Side-chain replacements in a nanobody against an MBL fold metallo-hydrolase

The target was an MBL fold metallo-hydrolase from Actinomycetes, possibly one domain of the full protein. Its site combined a largely acidic helical surface with neighbouring proline-rich loops. All structures and binding changes here were predicted by computation, not observed in experiments.

Target sequence: MAVVLTHSHFDHSFGTEVFAPCAVWAHRRCHADLVANGKQEREKWARRYRERGDVEVGDRIAAVRLVLPDHLVDDRAELDLGGRRVELRHFGPAHSDHDLVVHVPDAGAVFAGDLVEHGAPPQFGDASPQGWPAALDGILALDTPIVLPGHGDPVDRDFVRDQRAELALVAELCREVAAGTLNTEQAVARSPYPGEFTLAALAR

Starting nanobody: QVQLVESGGGLVQAEGSLRLSCLVSGDIFSNSIGGWYRQAPGKQREFVARILLGGSTDYADSVRGRFTISKDNSKKTLYLQMGSLQPEDTAVYYCRLYRYEEYWGQGTQVTVSS

Folding the sequences together gives this model.
């Protein structure tokens, strides 16, 4: 049995201990982020849930034992899981600087992590908006009929193309603000995403 | 509670024209990517056209130059103007919106007779 971390954010990494002992695969920078920031993130999210009134969830987060990846990926890796071929791919900085997807060719599926968001706007807090459209091009090039986001329902390639188009617009707005040909208010007004999300992208 | 209602389908002779409409209820229309898809009997659903938030359009090669997608935010209506219709355009046409999720209409039949 193997576990793949798509990235380091607490909601995608803080449950790994349940599967120990097993091989834990992640991007090299995911490992570095967990080493550098994992304890601080645990304390931060435990506090935030407690302050929201979810004290039991906050206590569970505080008690998490962080499990570090022991198999590190740069661009790609291939696993053979009992005759099933699985490919791990990194398509450059996008939602984070260490996103991995899990391609299962014989199932016609790819697990996209938070590179693809269903049901909510994409989050830009740790993002590289300029690289995100290209990362989705990498997913689309795998040519799988099924794409599994990190949150929400499975989607198809047309969904990914539409989200790519929105992310490309945000990337262009970020370039125009950086160049001084557009101000922040104008960029927020033109963005496909709510102001808070757009401002986070612009701050990158 | 987003609902998409297509209208304007029907029977038309080859080389004719037809305009499909998709009326959208709900508050998401102005900020959604709009699109049209179609499905002929025994075939997979295929992309026809889309219109992005900034007004850019994209078309399948088989309809480029003959079909025009447009969007009227004040009427919350997505349109597909279809010209130079051929029997191969016979299909059920579906309206689609994308806003964090995808929303589909029930479809409207277009039949092109020779």
């Amino acid at each position: 049995m193997a576990v793949v971390l798509t990235h380091s954010h607490f909601d995608h990494s803080f449950g790994t201990e349940v599967f120990a002992p097993c091989a834990v695969w992640a991007h090299r920078r995911c490992h570095a982020d967990l080493v550098a920031n994992g304890k601080q993130e645990r304390e931060k999210w435990a506090r935030r849930y407690r302050e929201r009134g979810d004290v039991e969830v906050g206590d569970r987060i505080a008690a998490v034992r962080l499990v570090l990846p022991d198999h590190l990926v740069d661009d790609r890796a291939e696993l053979d899981l009992g005759g099933r071929r699985v490919e791990l791919r990194h398509f450059g900085p996008a939602h984070s600087d260490h996103d991995l997807v899990v391609h299962v060719p014989d199932a016609g599926a790819v697990f996209a992590g938070d590179l693809v968001e269903h049901g909510a706007p994409p989050q830009f807090g740790d993002a590289s908006p300029q690289g995100w459209p290209a990362a989705l091009d990498g997913i689309l090039a795998l040519d799988t009929p099924i794409v599994l986001p990190g949150h929400g329902d499975p989607v198809d390639r047309d969904f990914v193309r539409d989200q790519r188009a929105e992310l490309a617009l945000v990337a262009e707005l970020c370039r125009e603000v950086a160049a001084g040909t557009l101000n922040t208010e104008q960029a927020v007004a033109r963005s496909p995403y709510p102001g808070e999300f757009t401002l986070a992208a612009l701050a990158r | 509670q987003v609902q998409l209602v297509e209208s304007g389908g029907g029977l038309v002779q080859a080389e004719g024209s037809l305009r499909l409409s998709c009326l959208v209820s709900g508050d998401i229309f102005s900020n959604s990517i709009g699109g049209w898809y179609r499905q002929a009997p025994g075939k997979q659903r295929e992309f026809v056209a889309r219109i992005l938030l900034g007004g850019s359009t994209d078309y399948a090669d088989s309809v480029r130059g003959r079909f025009t997608i447009s969007k009227d935010n004040s009427k919350k209506t997505l349109y597909l103007q279809m010209g130079s219709l051929q029997p191969e355009d016979t299909a059920v046409y579906y309206c689609r919106l994308y806003r964090y999720e995808e929303y589909w209409g029930q479809g409207t039949q277009v039949t092109v007779s020779s």

Residues are numbered sequentially along each chain, without an antibody numbering scheme. The target's helical surface ran from Asp158 to Leu169, and the loops spanned Glu117 to Pro121 and Ser191 to Pro194. Each step altered the parent sequence, meaning the best design up to that point, and was compared with it.

Introduced together into the starting nanobody, Ile33 to Tyr and Arg96 to Gln produced a large predicted loss in binding. Ile33, in CDR1, had rested against the target's Asp162 and Glu166, and Arg96, in CDR3, had formed a salt bridge with Asp162. The variant could not be placed reliably on the target. Neutral glutamine cannot form a salt bridge, and tyrosine may have been too bulky, but their effects could not be separated.

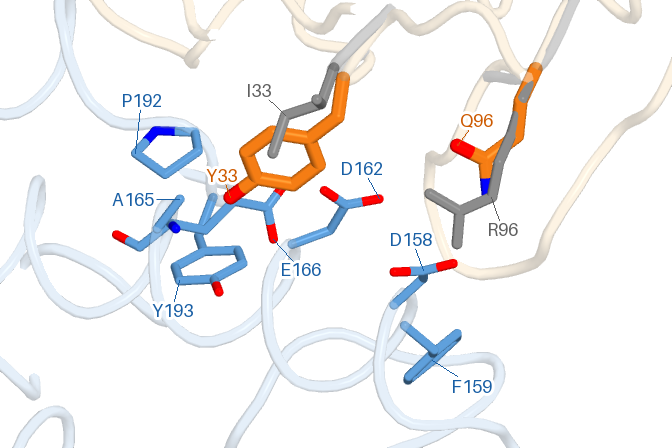
Ile33 to Tyr and Arg96 to Gln overlaid on the parent's pose near Asp162 and Glu166, with old side chains gray, new ones orange and target residues blue. Only one of the repeated predictions is pictured each time, with dashes for its possible hydrogen bonds; the description keeps to bonds found in a majority of the models.

The next step combined Ile33 to Thr with Tyr100 to Val, and the predicted hold on the target was far looser. Tyr100, in CDR3, had lain against the target's Gly119, Ala120, Pro121 and Tyr193, with a hydrogen bond between its backbone and that of Gly119. No dependable binding arrangement emerged. Valine lacks a ring to cover those loops, and threonine is smaller and more polar than isoleucine, so either might have been responsible.

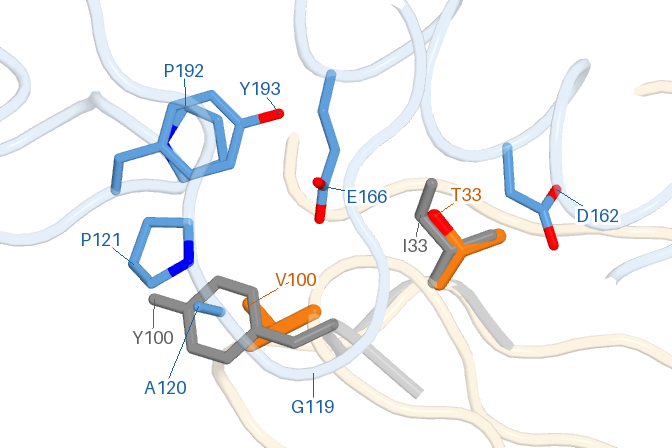
Ile33 to Thr and Tyr100 to Val on the parent's pose, with target Gly119, Pro121, Asp162 and Tyr193.

Arg96 to Gly left the nanobody a much weaker binder in the prediction, with no trustworthy pose. This replacement stood alone, so it showed that position 96 mattered. Losing the salt bridge to the target's Asp162 was the likely cause, although glycine may also have made CDR3 more flexible.

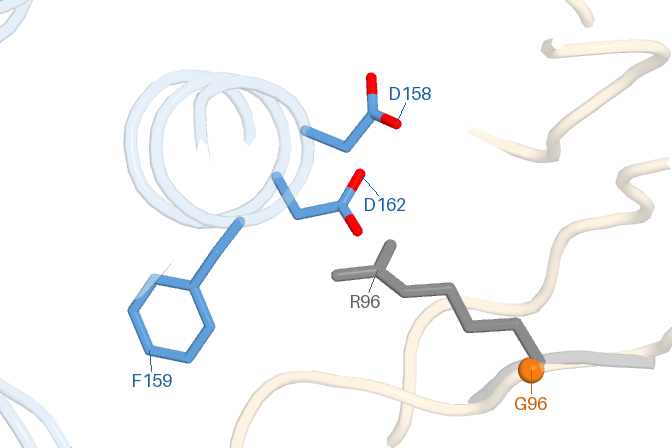
Arg96 to Gly on the parent's pose, beside target Asp158, Phe159 and Asp162.

Following Arg50 to Lys, in CDR2, the complex showed severely impaired binding in the model. Arg50 had paired with the target's Asp162 while sitting near the like charge of Arg161. Lysine kept the positive charge, yet the variant's position was uncertain. Charge alone was evidently insufficient, and arginine's flat end group or longer reach may have mattered.

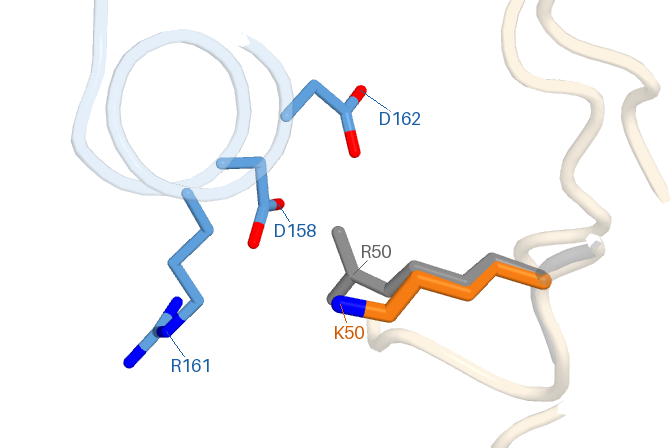
Arg50 to Lys on the parent's pose, beside target Asp158, Arg161 and Asp162.

Made together in the parent sequence, Ile33 to Asn and Arg99 to Tyr produced a steep drop in computed binding. Arg99, in CDR3, had hydrogen bonded to the backbone of the target's Pro192. With no reliable pose, it was unclear whether the fault lay with a rigid ring there or with a polar amide replacing isoleucine beside the helix.

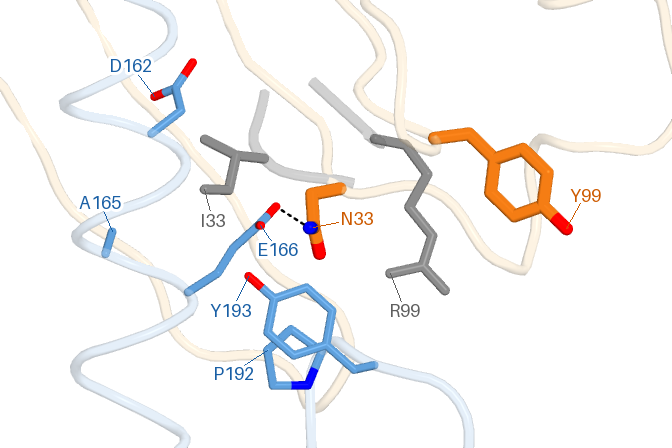
Ile33 to Asn and Arg99 to Tyr, with target Asp162, Glu166 and Pro192.

With Tyr98 to Asn and Tyr100 to His, the expected hold was far looser. Tyr98, in CDR3, had touched the target's Phe159, Asp162, Gln163 and Glu166 and hydrogen bonded to Gln163. Both rings gave way to smaller, polar groups, and the variant found no convincing position. Neither replacement could be blamed individually, and the starting nanobody remained the parent sequence.

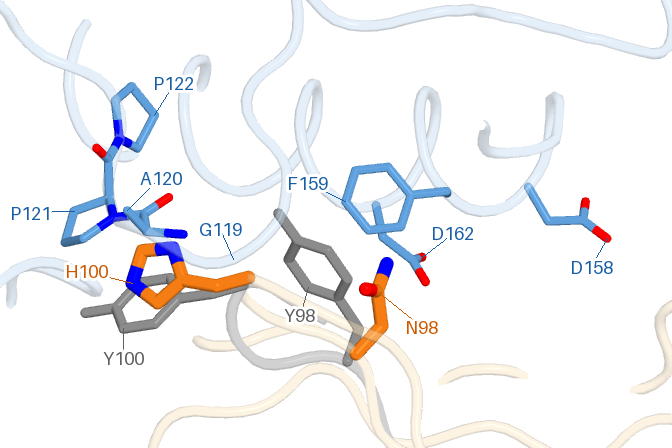
Tyr98 to Asn and Tyr100 to His on the parent's pose, with target Gly119, Pro121, Phe159 and Asp162.

Tyr100 to Trp with Glu101 to Gln made the nanobody a stronger predicted binder. Trp100 kept the contacts with the target's Ala120, Pro121 and Tyr193, reached Pro194, and exchanged the Gly119 hydrogen bond for a backbone hydrogen bond to Glu166. Glu101 had leaned on the target's His118 and Gly119, whereas Gln101 only grazed Gly119. The binder's framework Tyr37 also gained a hydrogen bond to Asp158, while its Leu52 and Leu53 slipped off Ala165 and Pro192. Either the broader ring or the removal of negative charge near an acidic site could have helped. Both replacements were carried forward.

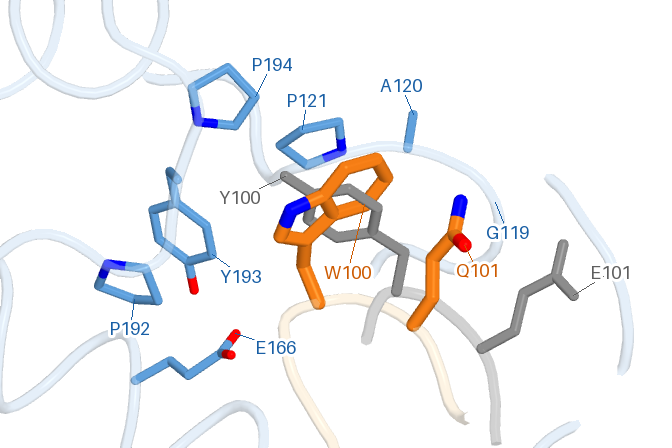
Tyr100 to Trp and Glu101 to Gln, with target Gly119, Pro121, Glu166, Tyr193 and Pro194.

Following the reversal of Trp100 to Tyr, predicted binding was essentially unchanged. Tyrosine recovered the backbone bond with the target's Gly119 and gave up the contacts with Pro194 and Glu166. Since this variant differed from the start only by Gln101, the preceding gain probably owed more to removing glutamate than to enlarging the ring. Trp100 stayed in the parent sequence.

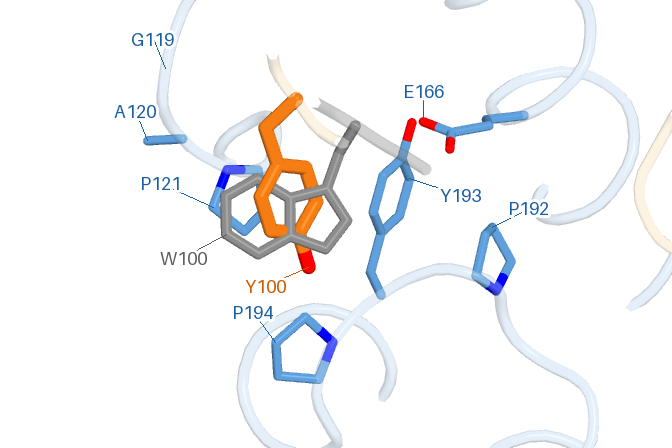
Trp100 to Tyr, with target Gly119, Pro121, Tyr193 and Pro194.

Introduced into the parent sequence, Arg50 to Tyr produced no net change in modelled binding. In this parent, Arg50 formed salt bridges with the target's Asp158 and Asp162 and lay against Arg161. Tyrosine kept only the Arg161 contact, but it removed a repulsion, and the binder's Tyr37 gained a hydrogen bond to Arg161. A flat group able to lie against Arg161 would fit both this result and the loss with lysine, though lysine was tried in a different parent. Arg50 was retained.

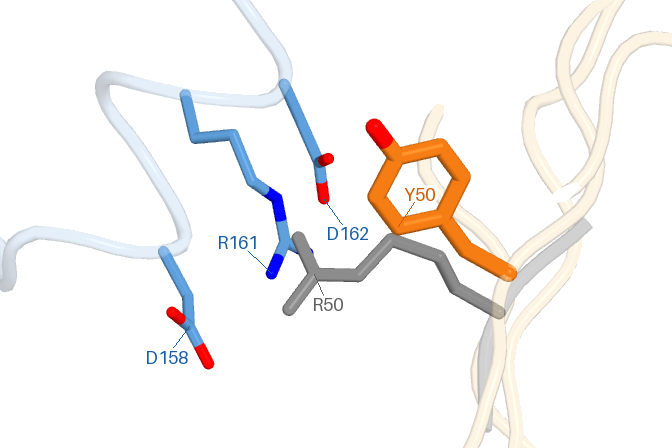
Arg50 to Tyr, with target Asp158, Arg161 and Asp162.

The next replacement was Arg99 to Ser, and the computed hold was looser. Arginine had both rested on the target's Pro192 and hydrogen bonded to its backbone. Serine only brushed Pro192 and Glu166, presumably because it was too short to bridge the gap.

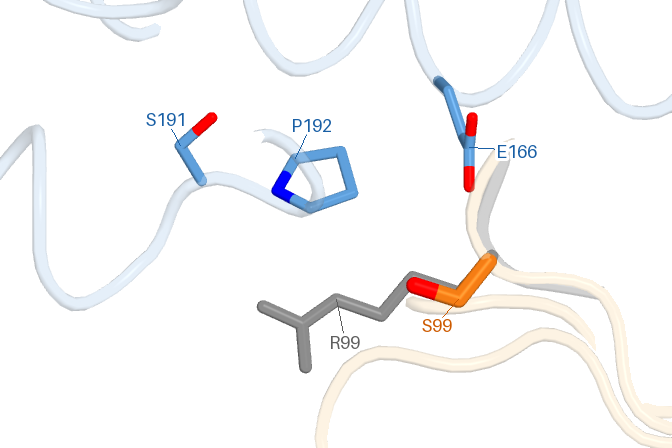
Arg99 to Ser, with target Glu166, Ser191 and Pro192.

Arg99 to Gln left the nanobody about as good a binder by prediction. Glutamine preserved both the contact with the target's Pro192 and the hydrogen bond to its backbone. Set beside serine, this suggested that position 99 needed reach and a hydrogen bond donor more than a charge. The parent sequence kept arginine.

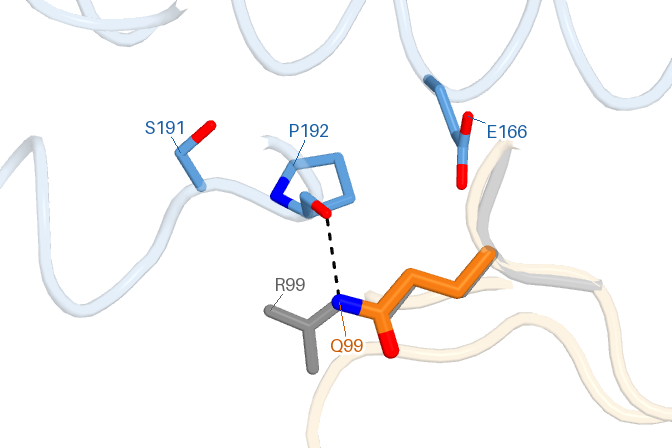
Arg99 to Gln, with target Glu166, Ser191 and Pro192.

Following Ile33 to Met and Tyr98 to Arg, the complex showed impaired predicted binding. Ile33 had touched only Asp162 in this parent, and methionine extended to the target's Ala165 and Glu166. Arg98 covered the same residues as tyrosine, trading the Gln163 hydrogen bond for one to the Phe159 backbone and adding a salt bridge with Glu166. The binder's Glu102 came near the like charge of Asp162, but otherwise the contacts did little to explain the loss. The pair was discarded.

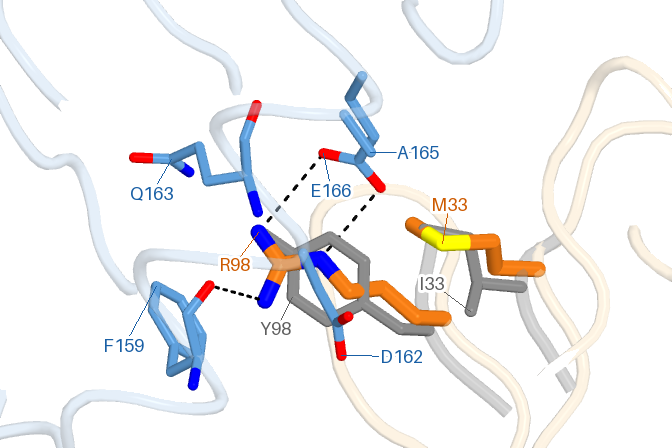
Ile33 to Met and Tyr98 to Arg, with target Phe159, Asp162, Ala165 and Glu166.

In the same parent sequence, Ile33 to Ala produced a large loss in expected binding. Alanine scarcely reached the target's Asp162, and the binder's Arg50 lost its salt bridge to that residue, while its Arg99 stopped resting on Pro192. New contacts elsewhere did not compensate. Isoleucine's branched, nonpolar shape may have supported the arrangement around Asp162, consistent with the losses in every earlier variant that replaced it.

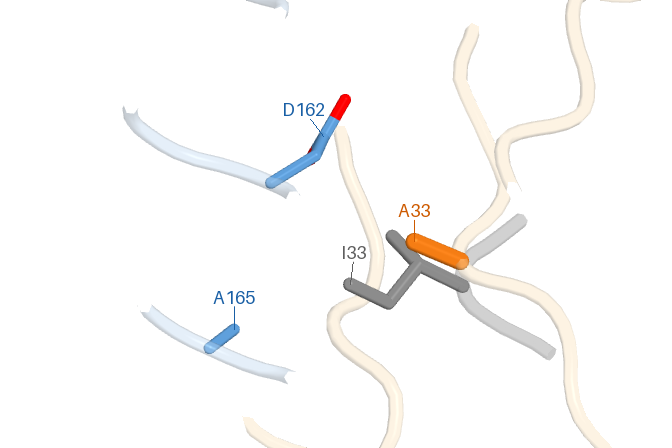
Ile33 to Ala, with target Asp162 and Ala165.

With Gln101 to Arg, the modelled hold was neither tighter nor looser. Glutamine had grazed the target's Gly119, and arginine merely grazed Phe159. This CDR3 position seemed peripheral, with nothing gained by going from neutral to positive, and Gln101 remained.

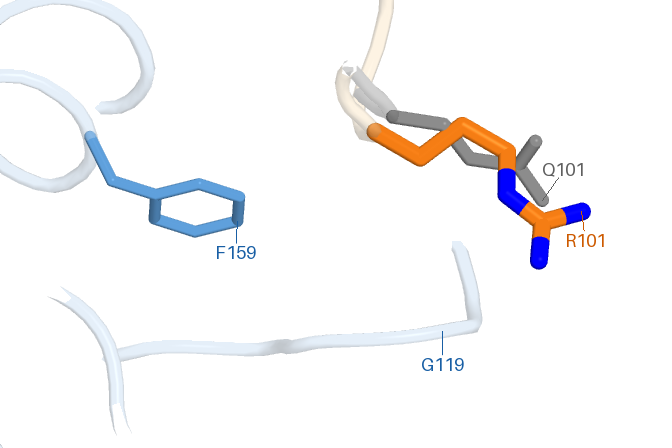
Gln101 to Arg, with target Gly119 and Phe159.

Tyr98 to Ser left the nanobody a stronger binder in the model. Serine touched only the target's Asp162, giving up tyrosine's contacts with Phe159, Gln163 and Glu166. Elsewhere, the binder's Phe47 settled against Arg161, Leu52 against Ala165 and Leu53 against Pro192, although Trp100 lost its bond to Glu166 and Arg99 its packing against Pro192. The small side chain may have let the nanobody seat itself better along the helix. If so, the earlier loss with Asn98 may have come from the accompanying His100, or from asparagine's different shape. Ser98 joined the parent sequence.

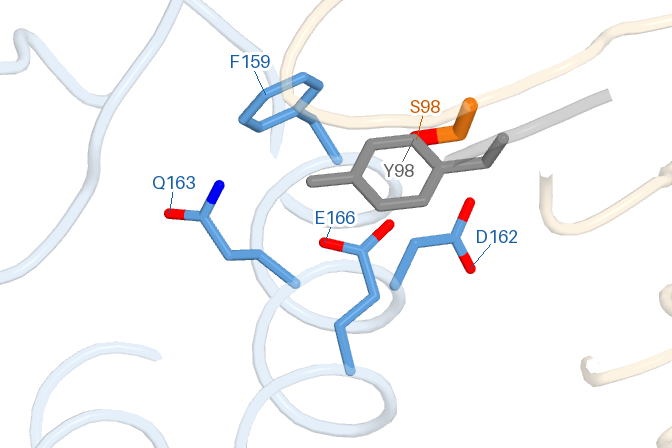
Tyr98 to Ser, with target Phe159, Asp162, Gln163 and Glu166.

Following Trp100 to Phe and Glu102 to Val, computed binding was about the same. In this parent, Trp100 again shared a backbone bond with the target's Gly119. Phenylalanine kept that bond and the loop contacts except Pro194. At position 102 in CDR3, valine exchanged glutamate's hydrogen bond to the target's His118 for a nonpolar contact with Phe159. Both replacements may have been tolerated, or their effects may have cancelled. Neither was kept.

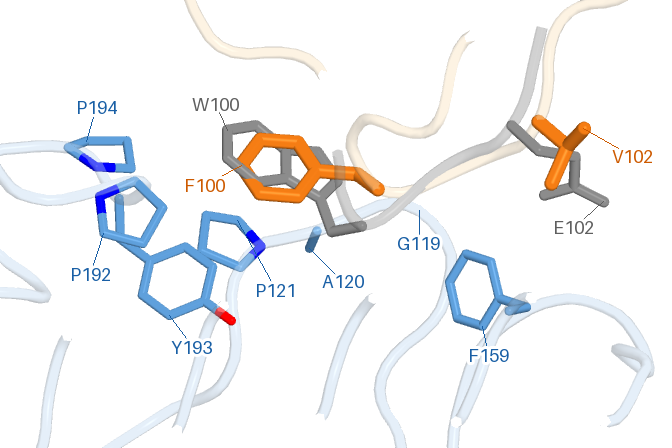
Trp100 to Phe and Glu102 to Val, with target Gly119, Pro121, Phe159 and Pro194.

Introduced into the parent sequence, Asp58 to Glu produced no net change in predicted binding. Asp58, in CDR2, had no lasting contact with the target. The longer glutamate formed a salt bridge with Arg161, but the binder's Phe47 lost its contact with that same residue, so one interaction apparently offset the other. Asp58 was retained.

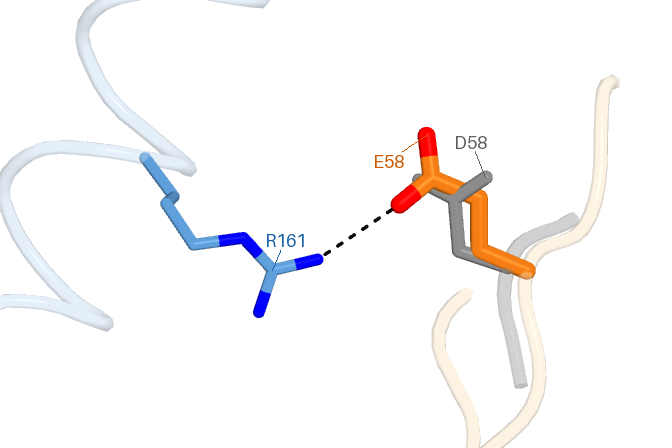
Asp58 to Glu, with target Arg161.

The best design overall carried Tyr98 to Ser, Tyr100 to Trp and Glu101 to Gln. It was predicted to bind far better than the starting nanobody, with a confidently modelled interface.

Final nanobody: QVQLVESGGGLVQAEGSLRLSCLVSGDIFSNSIGGWYRQAPGKQREFVARILLGGSTDYADSVRGRFTISKDNSKKTLYLQMGSLQPEDTAVYYCRLSRWQEYWGQGTQVTVSS

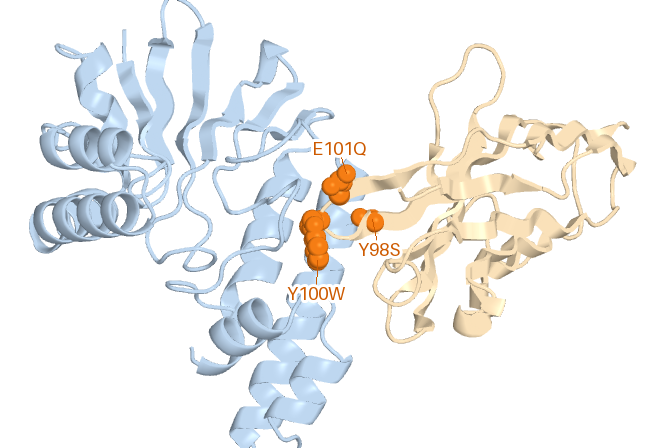
The final complex, with the target pale blue, the nanobody pale orange and side chains that differ from the start as orange spheres.

The predictions favored a binder organized around the target's Asp162, with Arg96 supplying a salt bridge and Ile33 a branched, nonpolar neighbour. At binder position 50 they favored a flat side chain, arginine or tyrosine, against the target's Arg161. Along the helix, a small serine at position 98 was preferred to tyrosine. Facing the loops, position 99 called for a long hydrogen bond donor reaching the Pro192 backbone, and position 100 suited an aromatic ring over Ala120, Pro121 and Tyr193, whether tryptophan, tyrosine or probably phenylalanine.

The predictions argued against alanine at binder position 33, lysine at 50, glycine at 96, serine at 99 and, less directly, glutamate at 101. They also gave no reason to add contacts for their own sake, since new salt bridges brought no predicted gain in the variants that introduced them at positions 58 and 98.